# A nanobody against a nuclear transport factor 2 family protein

The site posed a problem of mixed chemistry. A loop rich in proline and glycine lay alongside arginines, glutamates and nonpolar side chains, so a binder had to cover hydrophobic surface without stranding charges away from water. The target was a nuclear transport factor 2 family protein from the Terrabacteria group, and the binder was a nanobody. All structures and outcomes here were computed, not measured, and real binding may differ.

Target sequence: MTTEQAMKAALQHYIDGFNAGDAEAILSLFAEHATLEDPVGGPVREGRQAISEFCQRATASGAKLTLVAPITGSHSNAAAMAFIADTVRNGKRVNIQAIDVMTFDDSGKIASMRAYWGPEDLKIL

Starting nanobody: QVQLQESGGGLVQAGGSLRLSCAASGSISSIGMWTWYRQAPGKQREWVATMYPVEITEYASSVEGRFTLSRDNAKNTVYLQMNSLKPEDTAVYYCNLVEGGTKYWGQGTQVTVSS

This is the structural model for those sequences.
Amino acid sequence: MTTEQAMKAALQHYIDGFNAGDAEAILSLFAEHATLEDPVGGPVREGRQAISEFCQRATASGAKLTLVAPITGSHSNAAAMAFIADTVRNGKRVNIQAIDVMTFDDSGKIASMRAYWGPEDLKIL
Amino acid sequence: QVQLQESGGGLVQAGGSLRLSCAASGSISSIGMWTWYRQAPGKQREWVATMYPVEITEYASSVEGRFTLSRDNAKNTVYLQMNSLKPEDTAVYYCNLVEGGTKYWGQGTQVTVSS
Repeated sequence: MTTEQAMKAALQHYIDGFNAGDAEAILSLFAEHATLEDPVGGPVREGRQAISEFCQRATASGAKLTLVAPITGSHSNAAAMAFIADTVRNGKRVNIQAIDVMTFDDSGKIASMRAYWGPEDLKIL
Repeated sequence: QVQLQESGGGLVQAGGSLRLSCAASGSISSIGMWTWYRQAPGKQREWVATMYPVEITEYASSVEGRFTLSRDNAKNTVYLQMNSLKPEDTAVYYCNLVEGGTKYWGQGTQVTVSS
């Protein structure tokens, strides 16, 4: 069973996992055959191996995610959040303003994640 | 319309190096996102590396430290320098450009790494 409260908790756990550098905690939120598209228009990662590699890279970069608004639910199996990611890439401080939209399966795992950010949303500080 | 042409593939011994090029024809902006993918026979297409605007790069873990993206804006070309090649790197390599909401694909270039 997937409730609005459970979906919002999962998005909060995603943020907490990144901020703790805990790639395994983040991966555990995803369904076995989930997809992850970050950014939208870029590579789509399919399944747990590809998503695990994404989680390991993202946490290794020291990314810190800060919500800019409360996590938002829906009338369906989806929830979204707006946040700023601060990280270091190629020795440069990078700020990305993003919106993640996640869908959930019947067991409450993330079935798909799409991260929206475009060229103007990525800044070198 | 933009057209992409990959080049630089070939046959190389394990431990060797190759440099792939992806040249764009037509008008493109400097804010496009460039991605290399590869596909071995009978396998799903695999992400290799992405160059975001402002030359921020990201690599798949299987190639990190061995492959390097760079670009020449004057030639509208991105490069994938592939060092310490392994037989597992054998695949057709495809270049992808996302520009103005449109995705462009090259034809692919074959890389074969023999043991």

Numbering ran sequentially along each chain, not by an antibody scheme. Every edit was to the binder, and each design was compared with the template, the best design up to that point.

## The aromatic and charged contacts of CDR2

T35→E + Y52→L was strongly disfavored by the calculation, which could not place the binder reliably. In the template, binder Y52 in CDR2 had rested against target P39 and W117, while T35 in CDR1 only grazed target P43. Leucine may have covered those rings poorly, or glutamate may have brought an unpaired charge near the proline.

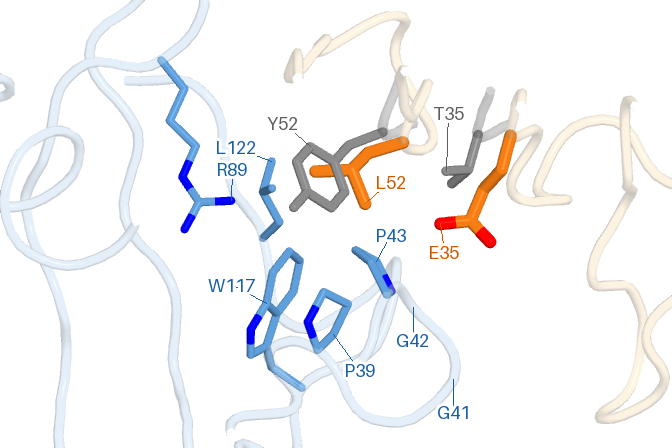
Y52→L and T35→E near target P39, P43 and W117, with old side chains in gray, new ones in orange and target residues in blue. Dashes in these pictures mark polar contacts in a single prediction; a bond that most other predictions lack is treated as absent in the text.

With E58→W + V98→H, the modelled interface deteriorated sharply and no dependable pose remained. Binder E58 had formed salt bridges with target R45 and R57, which tryptophan could not supply. V98 in CDR3 had only brushed target G41, making the lost charge the likelier cause.

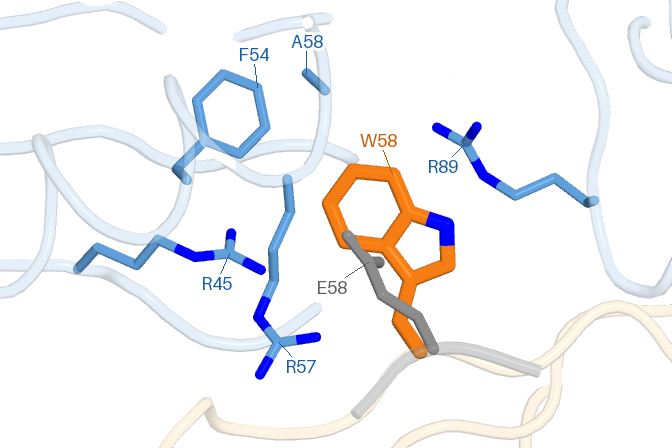
E58→W beside target R45, R57 and R89.

T57→A + Y59→D was expected to be a weaker binder. Binder A57 kept the backbone hydrogen bond to target N90 but lacked threonine's additional bond. D59 gained a backbone hydrogen bond to target R57, and framework S61 reached target E53. However, binder W47 parted from target R57 and binder I56 from target I124, and the losses apparently outweighed the gains.

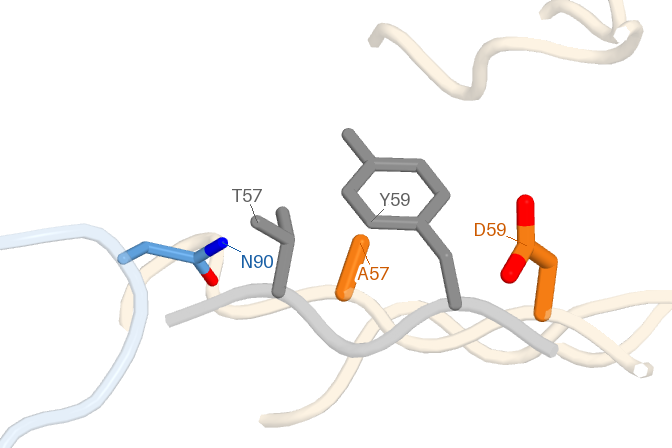
T57→A and Y59→D, shown with target N90.

P53→A + E58→D left the modelled interface about as good as before. The shorter binder D58 still paired with target R45 and R57, suggesting that charge mattered more than reach. Binder A53 gave up proline's contact with target P119, and framework Y37 left target P43, at no evident net cost.

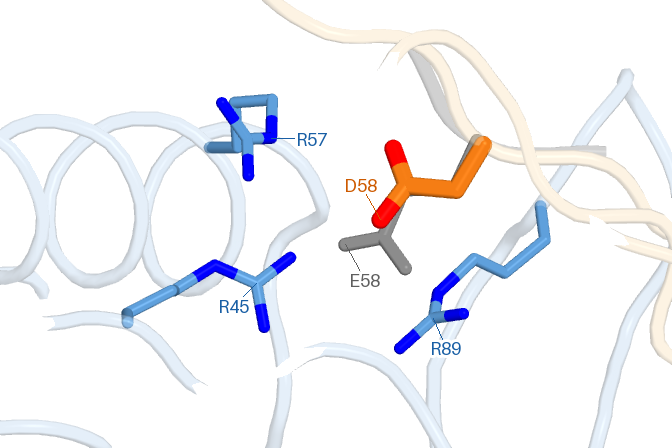
E58→D among target R45, R57 and R89.

The calculation heavily disfavored M33→S + V54→E + V98→N and found no trustworthy arrangement. Binder M33 had lain across target P39 and G42, V54 against target I124, and V98 lightly on target G41. All these nonpolar side chains became polar together, so the damage could not be assigned to any one.

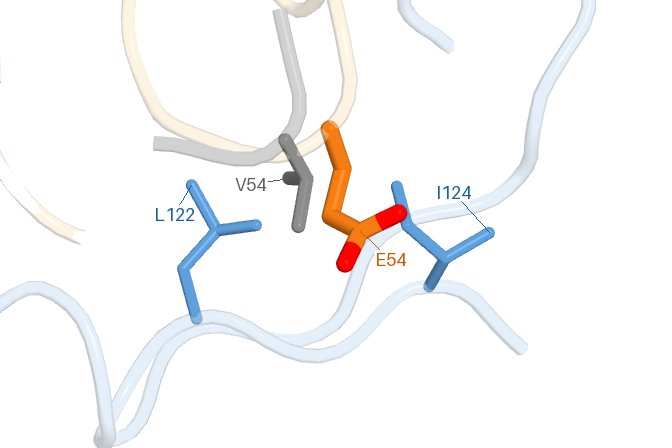
V54→E next to target L122 and I124.

V54→G + E58→D was neither favored nor disfavored. Binder G54 traded valine's contact with target I124 for a backbone hydrogen bond to target K92, and binder I56 gained target K92 and V94. D58 kept the salt bridges to target R45 and R57 and added R89. Meanwhile binder Y37 and W47 lost target P43 and R57, respectively, which may have cancelled the gains.

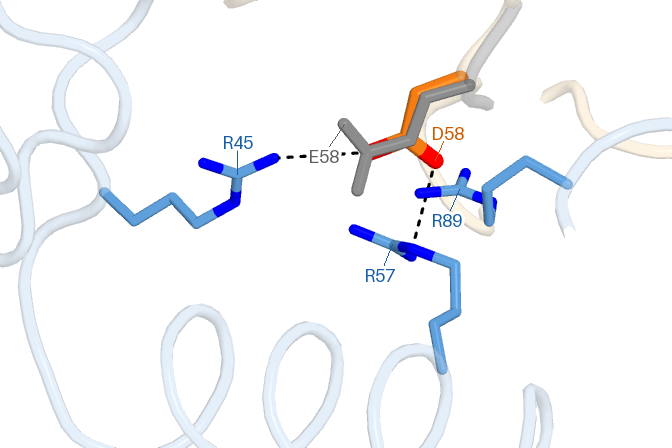
E58→D with target R45, R57 and R89.

I31→L + E58→Q was predicted to be a much weaker binder, with no reliable pose. Binder I31 in CDR1 had touched target P119, and leucine preserved its nonpolar character. Glutamine kept nearly the shape of E58 but removed the charge that had paired with target R45 and R57. This again implicated the acid, although a cost from leucine was not excluded.

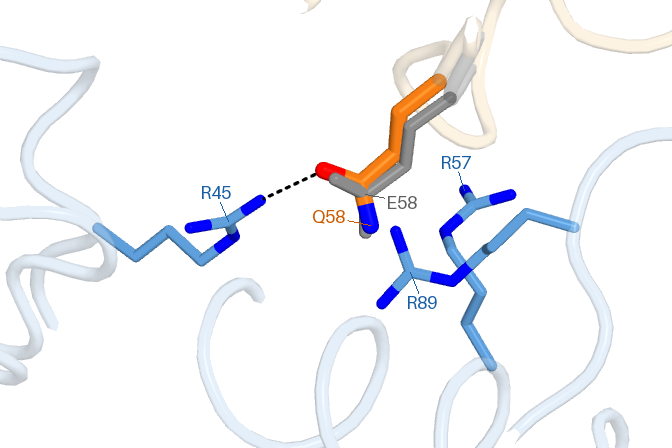
E58→Q facing target R45, R57 and R89.

The modelled interface deteriorated severely with T57→R + E58→I, leaving the binder's placement uncertain. Binder T57 had hydrogen-bonded to target N90, next to the salt bridges of E58. Removing the acid while adding a positive charge probably set CDR2 against the nearby target arginines.

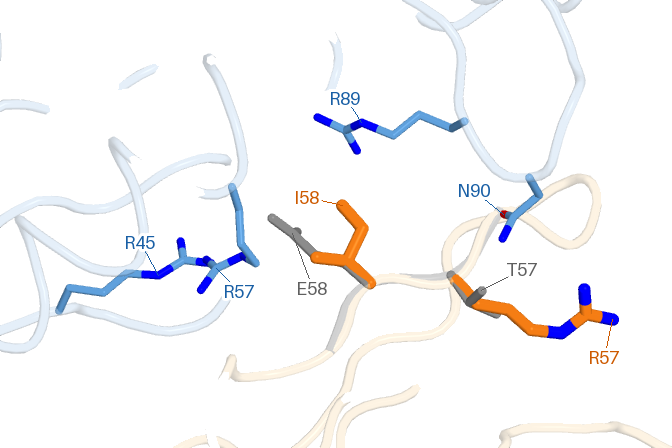
E58→I and T57→R laid onto the template's pose, near target R45, R57, R89 and N90.

## The contacts around target P119 and I124

I31→H + I56→P + Y59→F was strongly disfavored, and no credible complex emerged. Binder I31 had met target P119, I56 had lain against target R89 and I124, and Y59 had skimmed target R57. Proline restricts the backbone and may have distorted CDR2, but the other edits could also have contributed.

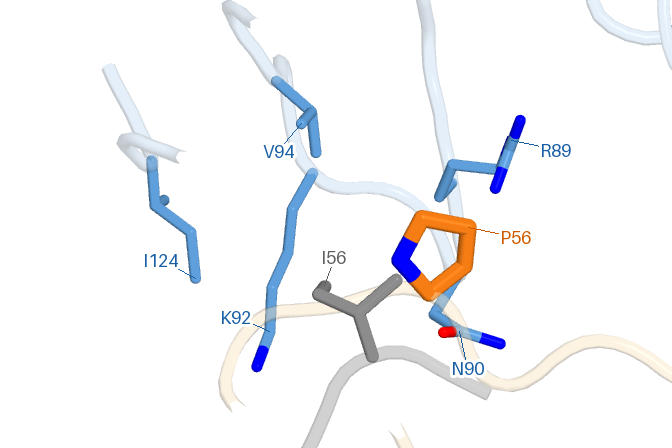
I56→P laid onto the template's pose, beside target R89, N90, V94 and I124.

With I31→M + P53→A, the modelled interface improved, and this design became the template. Binder M31 kept the contact with target P119, while A53 touched that proline more lightly than P53 had. Flexible methionine may have fitted the ring better, but the contacts showed no clear gain and neither edit was tested alone.

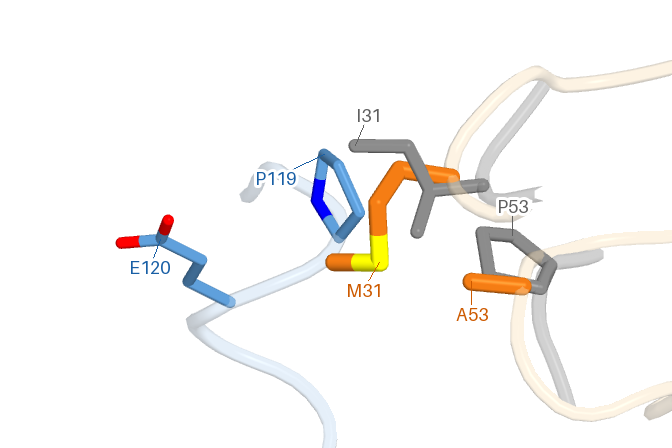
I31→M and P53→A near target P119 and E120.

V54→L + T57→N + T102→R was expected to be a stronger binder and was carried forward. Binder L54 stayed against target I124, and I56 gained target L122, suggesting fuller coverage of this nonpolar strand. N57 retained only the backbone hydrogen bond to target N90. Position 102 in CDR3 made no persistent contact before or after, so its role was unclear.

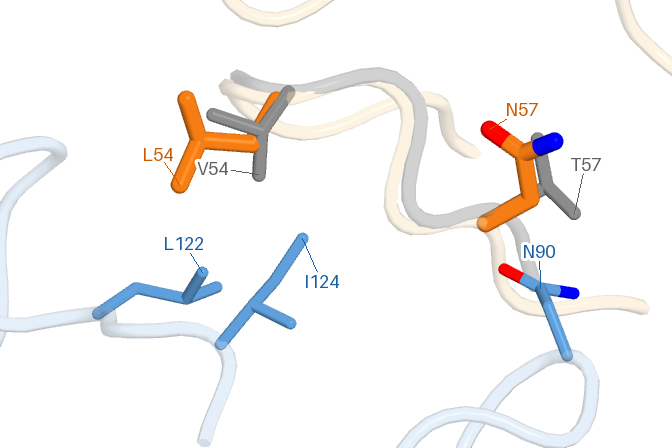
V54→L and T57→N with target N90, L122 and I124.

L54→R + N57→S made little difference to the calculation, and the template stayed. Binder R54 still lay against target I124, plausibly through its aliphatic stem, and added a hydrogen bond to the backbone of target L122. S57 preserved the backbone bond to target N90, an interaction that needs no particular side chain.

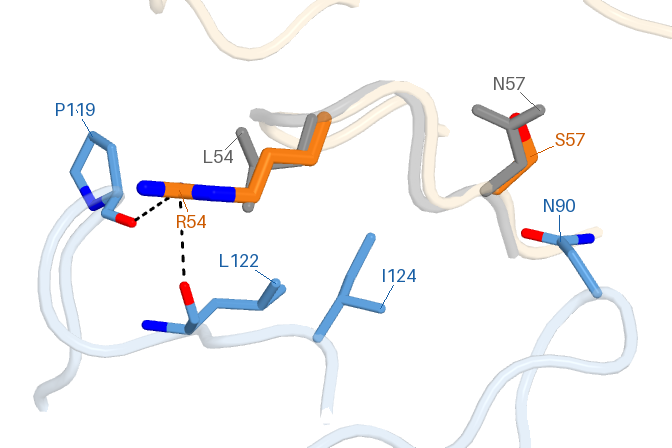
L54→R and N57→S near target N90, L122 and I124.

M31→Y + M33→H + L54→W was heavily disfavored and yielded no settled pose. Binder M31 had contacted target P119, M33 target P39 and G42, and L54 target I124. Rigid rings replaced adaptable aliphatic side chains at each site and may have been too bulky to fit together.

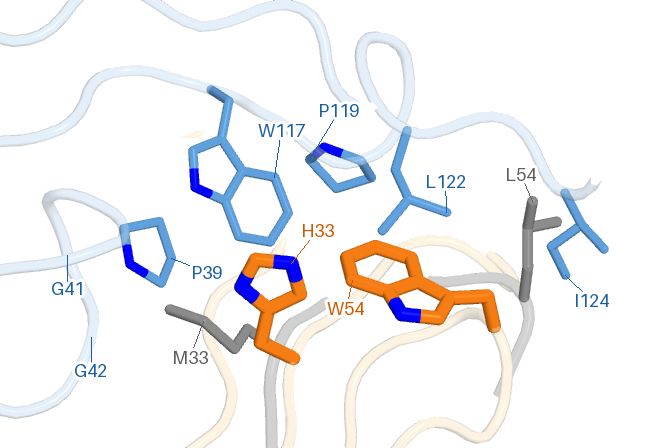
L54→W and M33→H with target P39, G42, L122 and I124.

A53→L + I56→K + Y59→E was expected to be a far weaker binder, and its position could not be established. Binder I56 had nestled among target R89, V94, L122 and I124, where lysine would put a positive charge beside an arginine and nonpolar groups. Leucine may also have crowded target P119, which A53 had touched. Y59 had made only faint contact with target R57 and N90.

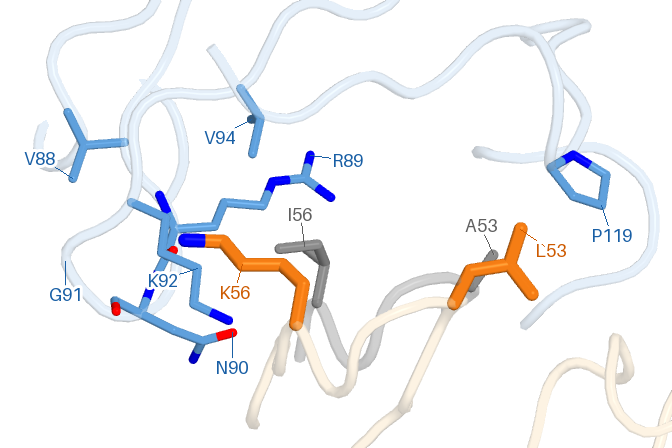
I56→K and A53→L laid onto the template's pose, near target R89, K92, V94 and P119.

For Y52→R + N57→A, the modelled interface deteriorated greatly, with no convincing pose. Alanine at binder position 57 had earlier kept the backbone bond to target N90. Suspicion therefore fell mainly on replacing Y52, whose ring had covered target P39 and W117, with a flexible cation.

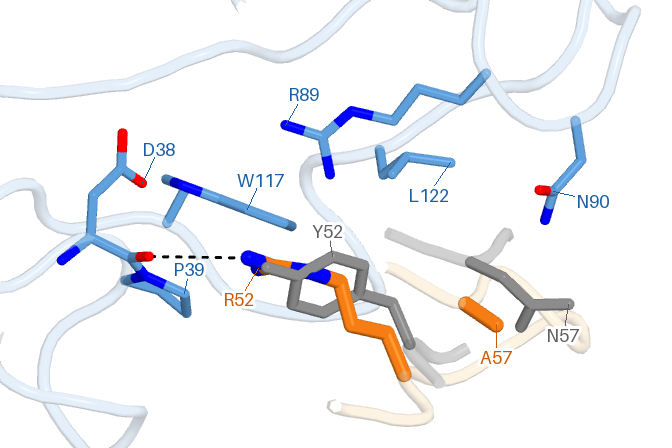
Y52→R and N57→A with target P39, N90 and W117.

## CDR1, CDR3 and their neighbors

G32→N + Y59→Q was favored by the calculation and became the template. Binder N32 lightly touched target P119, where glycine had made no lasting contact, and Q59 still grazed target R57 but no longer N90. Elsewhere, binder M31 reached target E120, N57 added a hydrogen bond to target N90, and E58 exchanged target R45 for R89 as a salt-bridge partner. The benefit seemed to come from a small resettling of the interface.

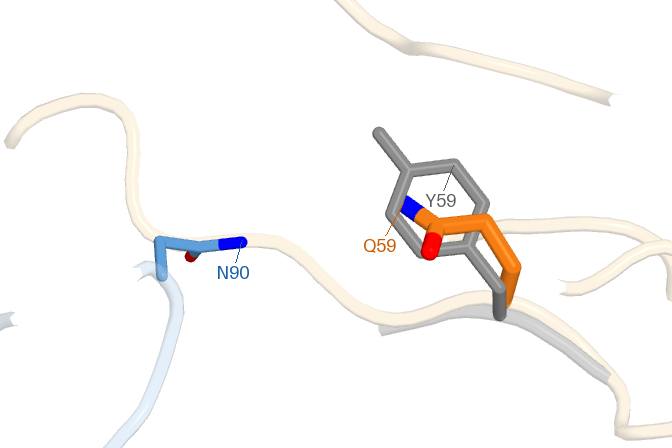
Y59→Q, shown with target N90.

N32→G + K103→I was predicted to be a much weaker binder. Binder G32 lost the light touch on target P119, and M31 withdrew from target E120. In CDR3, I103 did not keep lysine's contact with target G41, perhaps because the shorter, branched side chain could not reach the loop.

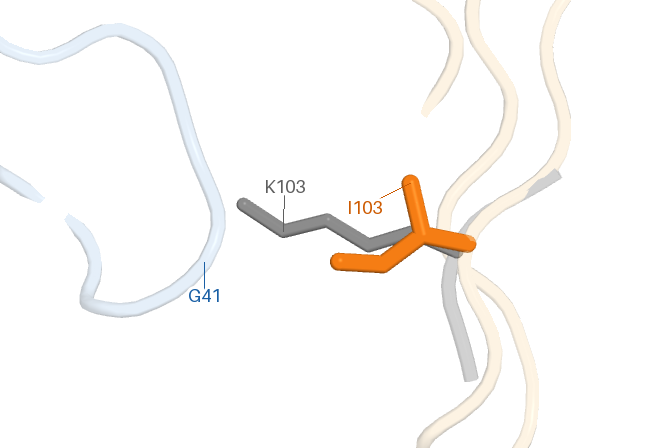
K103→I beside target G41.

The calculation strongly disfavored T35→S + Y52→R, again failing to place the binder with confidence. Binder T35 had only brushed target P43, and serine was a conservative replacement. Losing the Y52 ring from target P39 and W117 was the more plausible cause, as in the earlier designs that removed it.

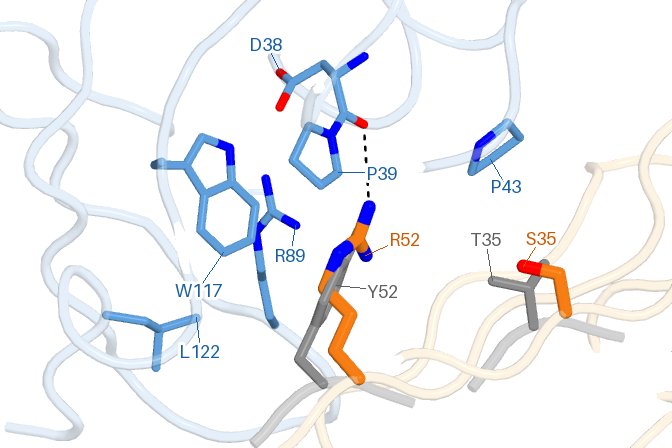
Y52→R and T35→S near target P39, P43 and W117.

With N32→G + R102→K, the modelled interface deteriorated. Neither arginine nor lysine at binder position 102 held a stable contact. G32 again left target P119 and M31 lost target E120, while M33 also lost target G41. The repeated pattern suggested that N32 helped position CDR1. The decline was smaller than with N32→G + K103→I, hinting at a separate contribution from K103.

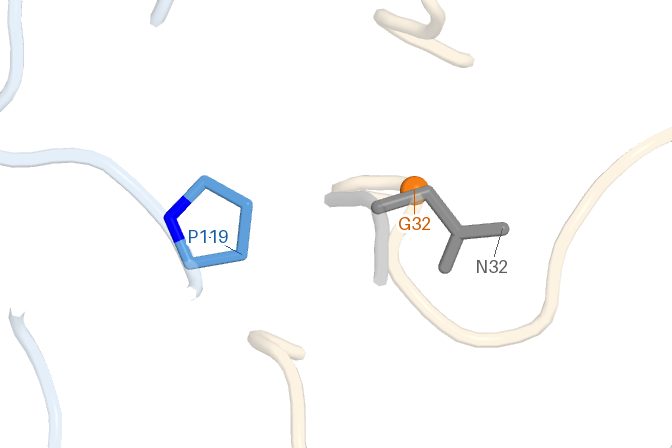
N32→G near target P119.

## The whole interface

The best design carried I31→M + G32→N + P53→A + V54→L + T57→N + Y59→Q + T102→R. It was favored over the starting nanobody by a wide margin, and its interface was predicted with confidence.

Final nanobody: QVQLQESGGGLVQAGGSLRLSCAASGSISSMNMWTWYRQAPGKQREWVATMYALEINEQASSVEGRFTLSRDNAKNTVYLQMNSLKPEDTAVYYCNLVEGGRKYWGQGTQVTVSS

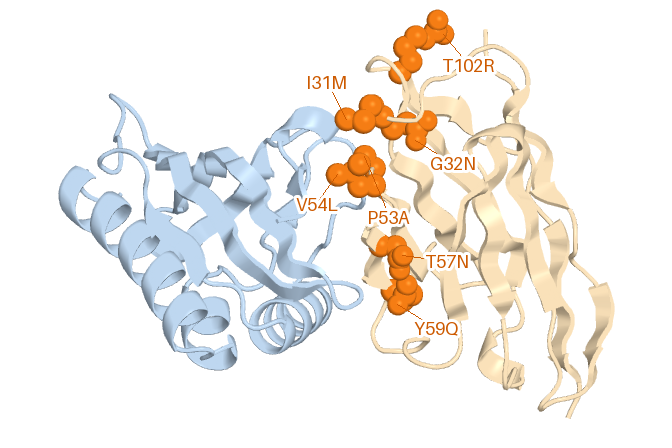
The final complex, with the target in pale blue, the binder in pale orange and side chains that differ from the start as orange spheres.

The predictions favored an acid at binder position 58, facing target R57 and either R45 or R89, and tyrosine at 52 against target P39 and W117. Aspartate could stand in for E58, but every design that removed this charge or replaced Y52 lost its reliable pose. Since edits always came in groups, these preferences were inferred from recurring patterns.

Around those anchors, the calculation favored nonpolar coverage: binder I56 among target R89, V94, L122 and I124, L54 on I124, M33 along P39, G41 and G42, and M31 on P119 and E120, with N32 alongside. Binder K103 reached target G41. In the framework, Y37 and W47 covered target P43, and S61 hydrogen-bonded to target E53. Binder position 54 also tolerated glycine or arginine, and position 57 held target N90 through its backbone with threonine, asparagine or serine.

Besides keeping the acid and the tyrosine, the predictions argued for avoiding proline or lysine at binder position 56, several new rings at once across 31, 33 and 54, and the loss of N32 or K103.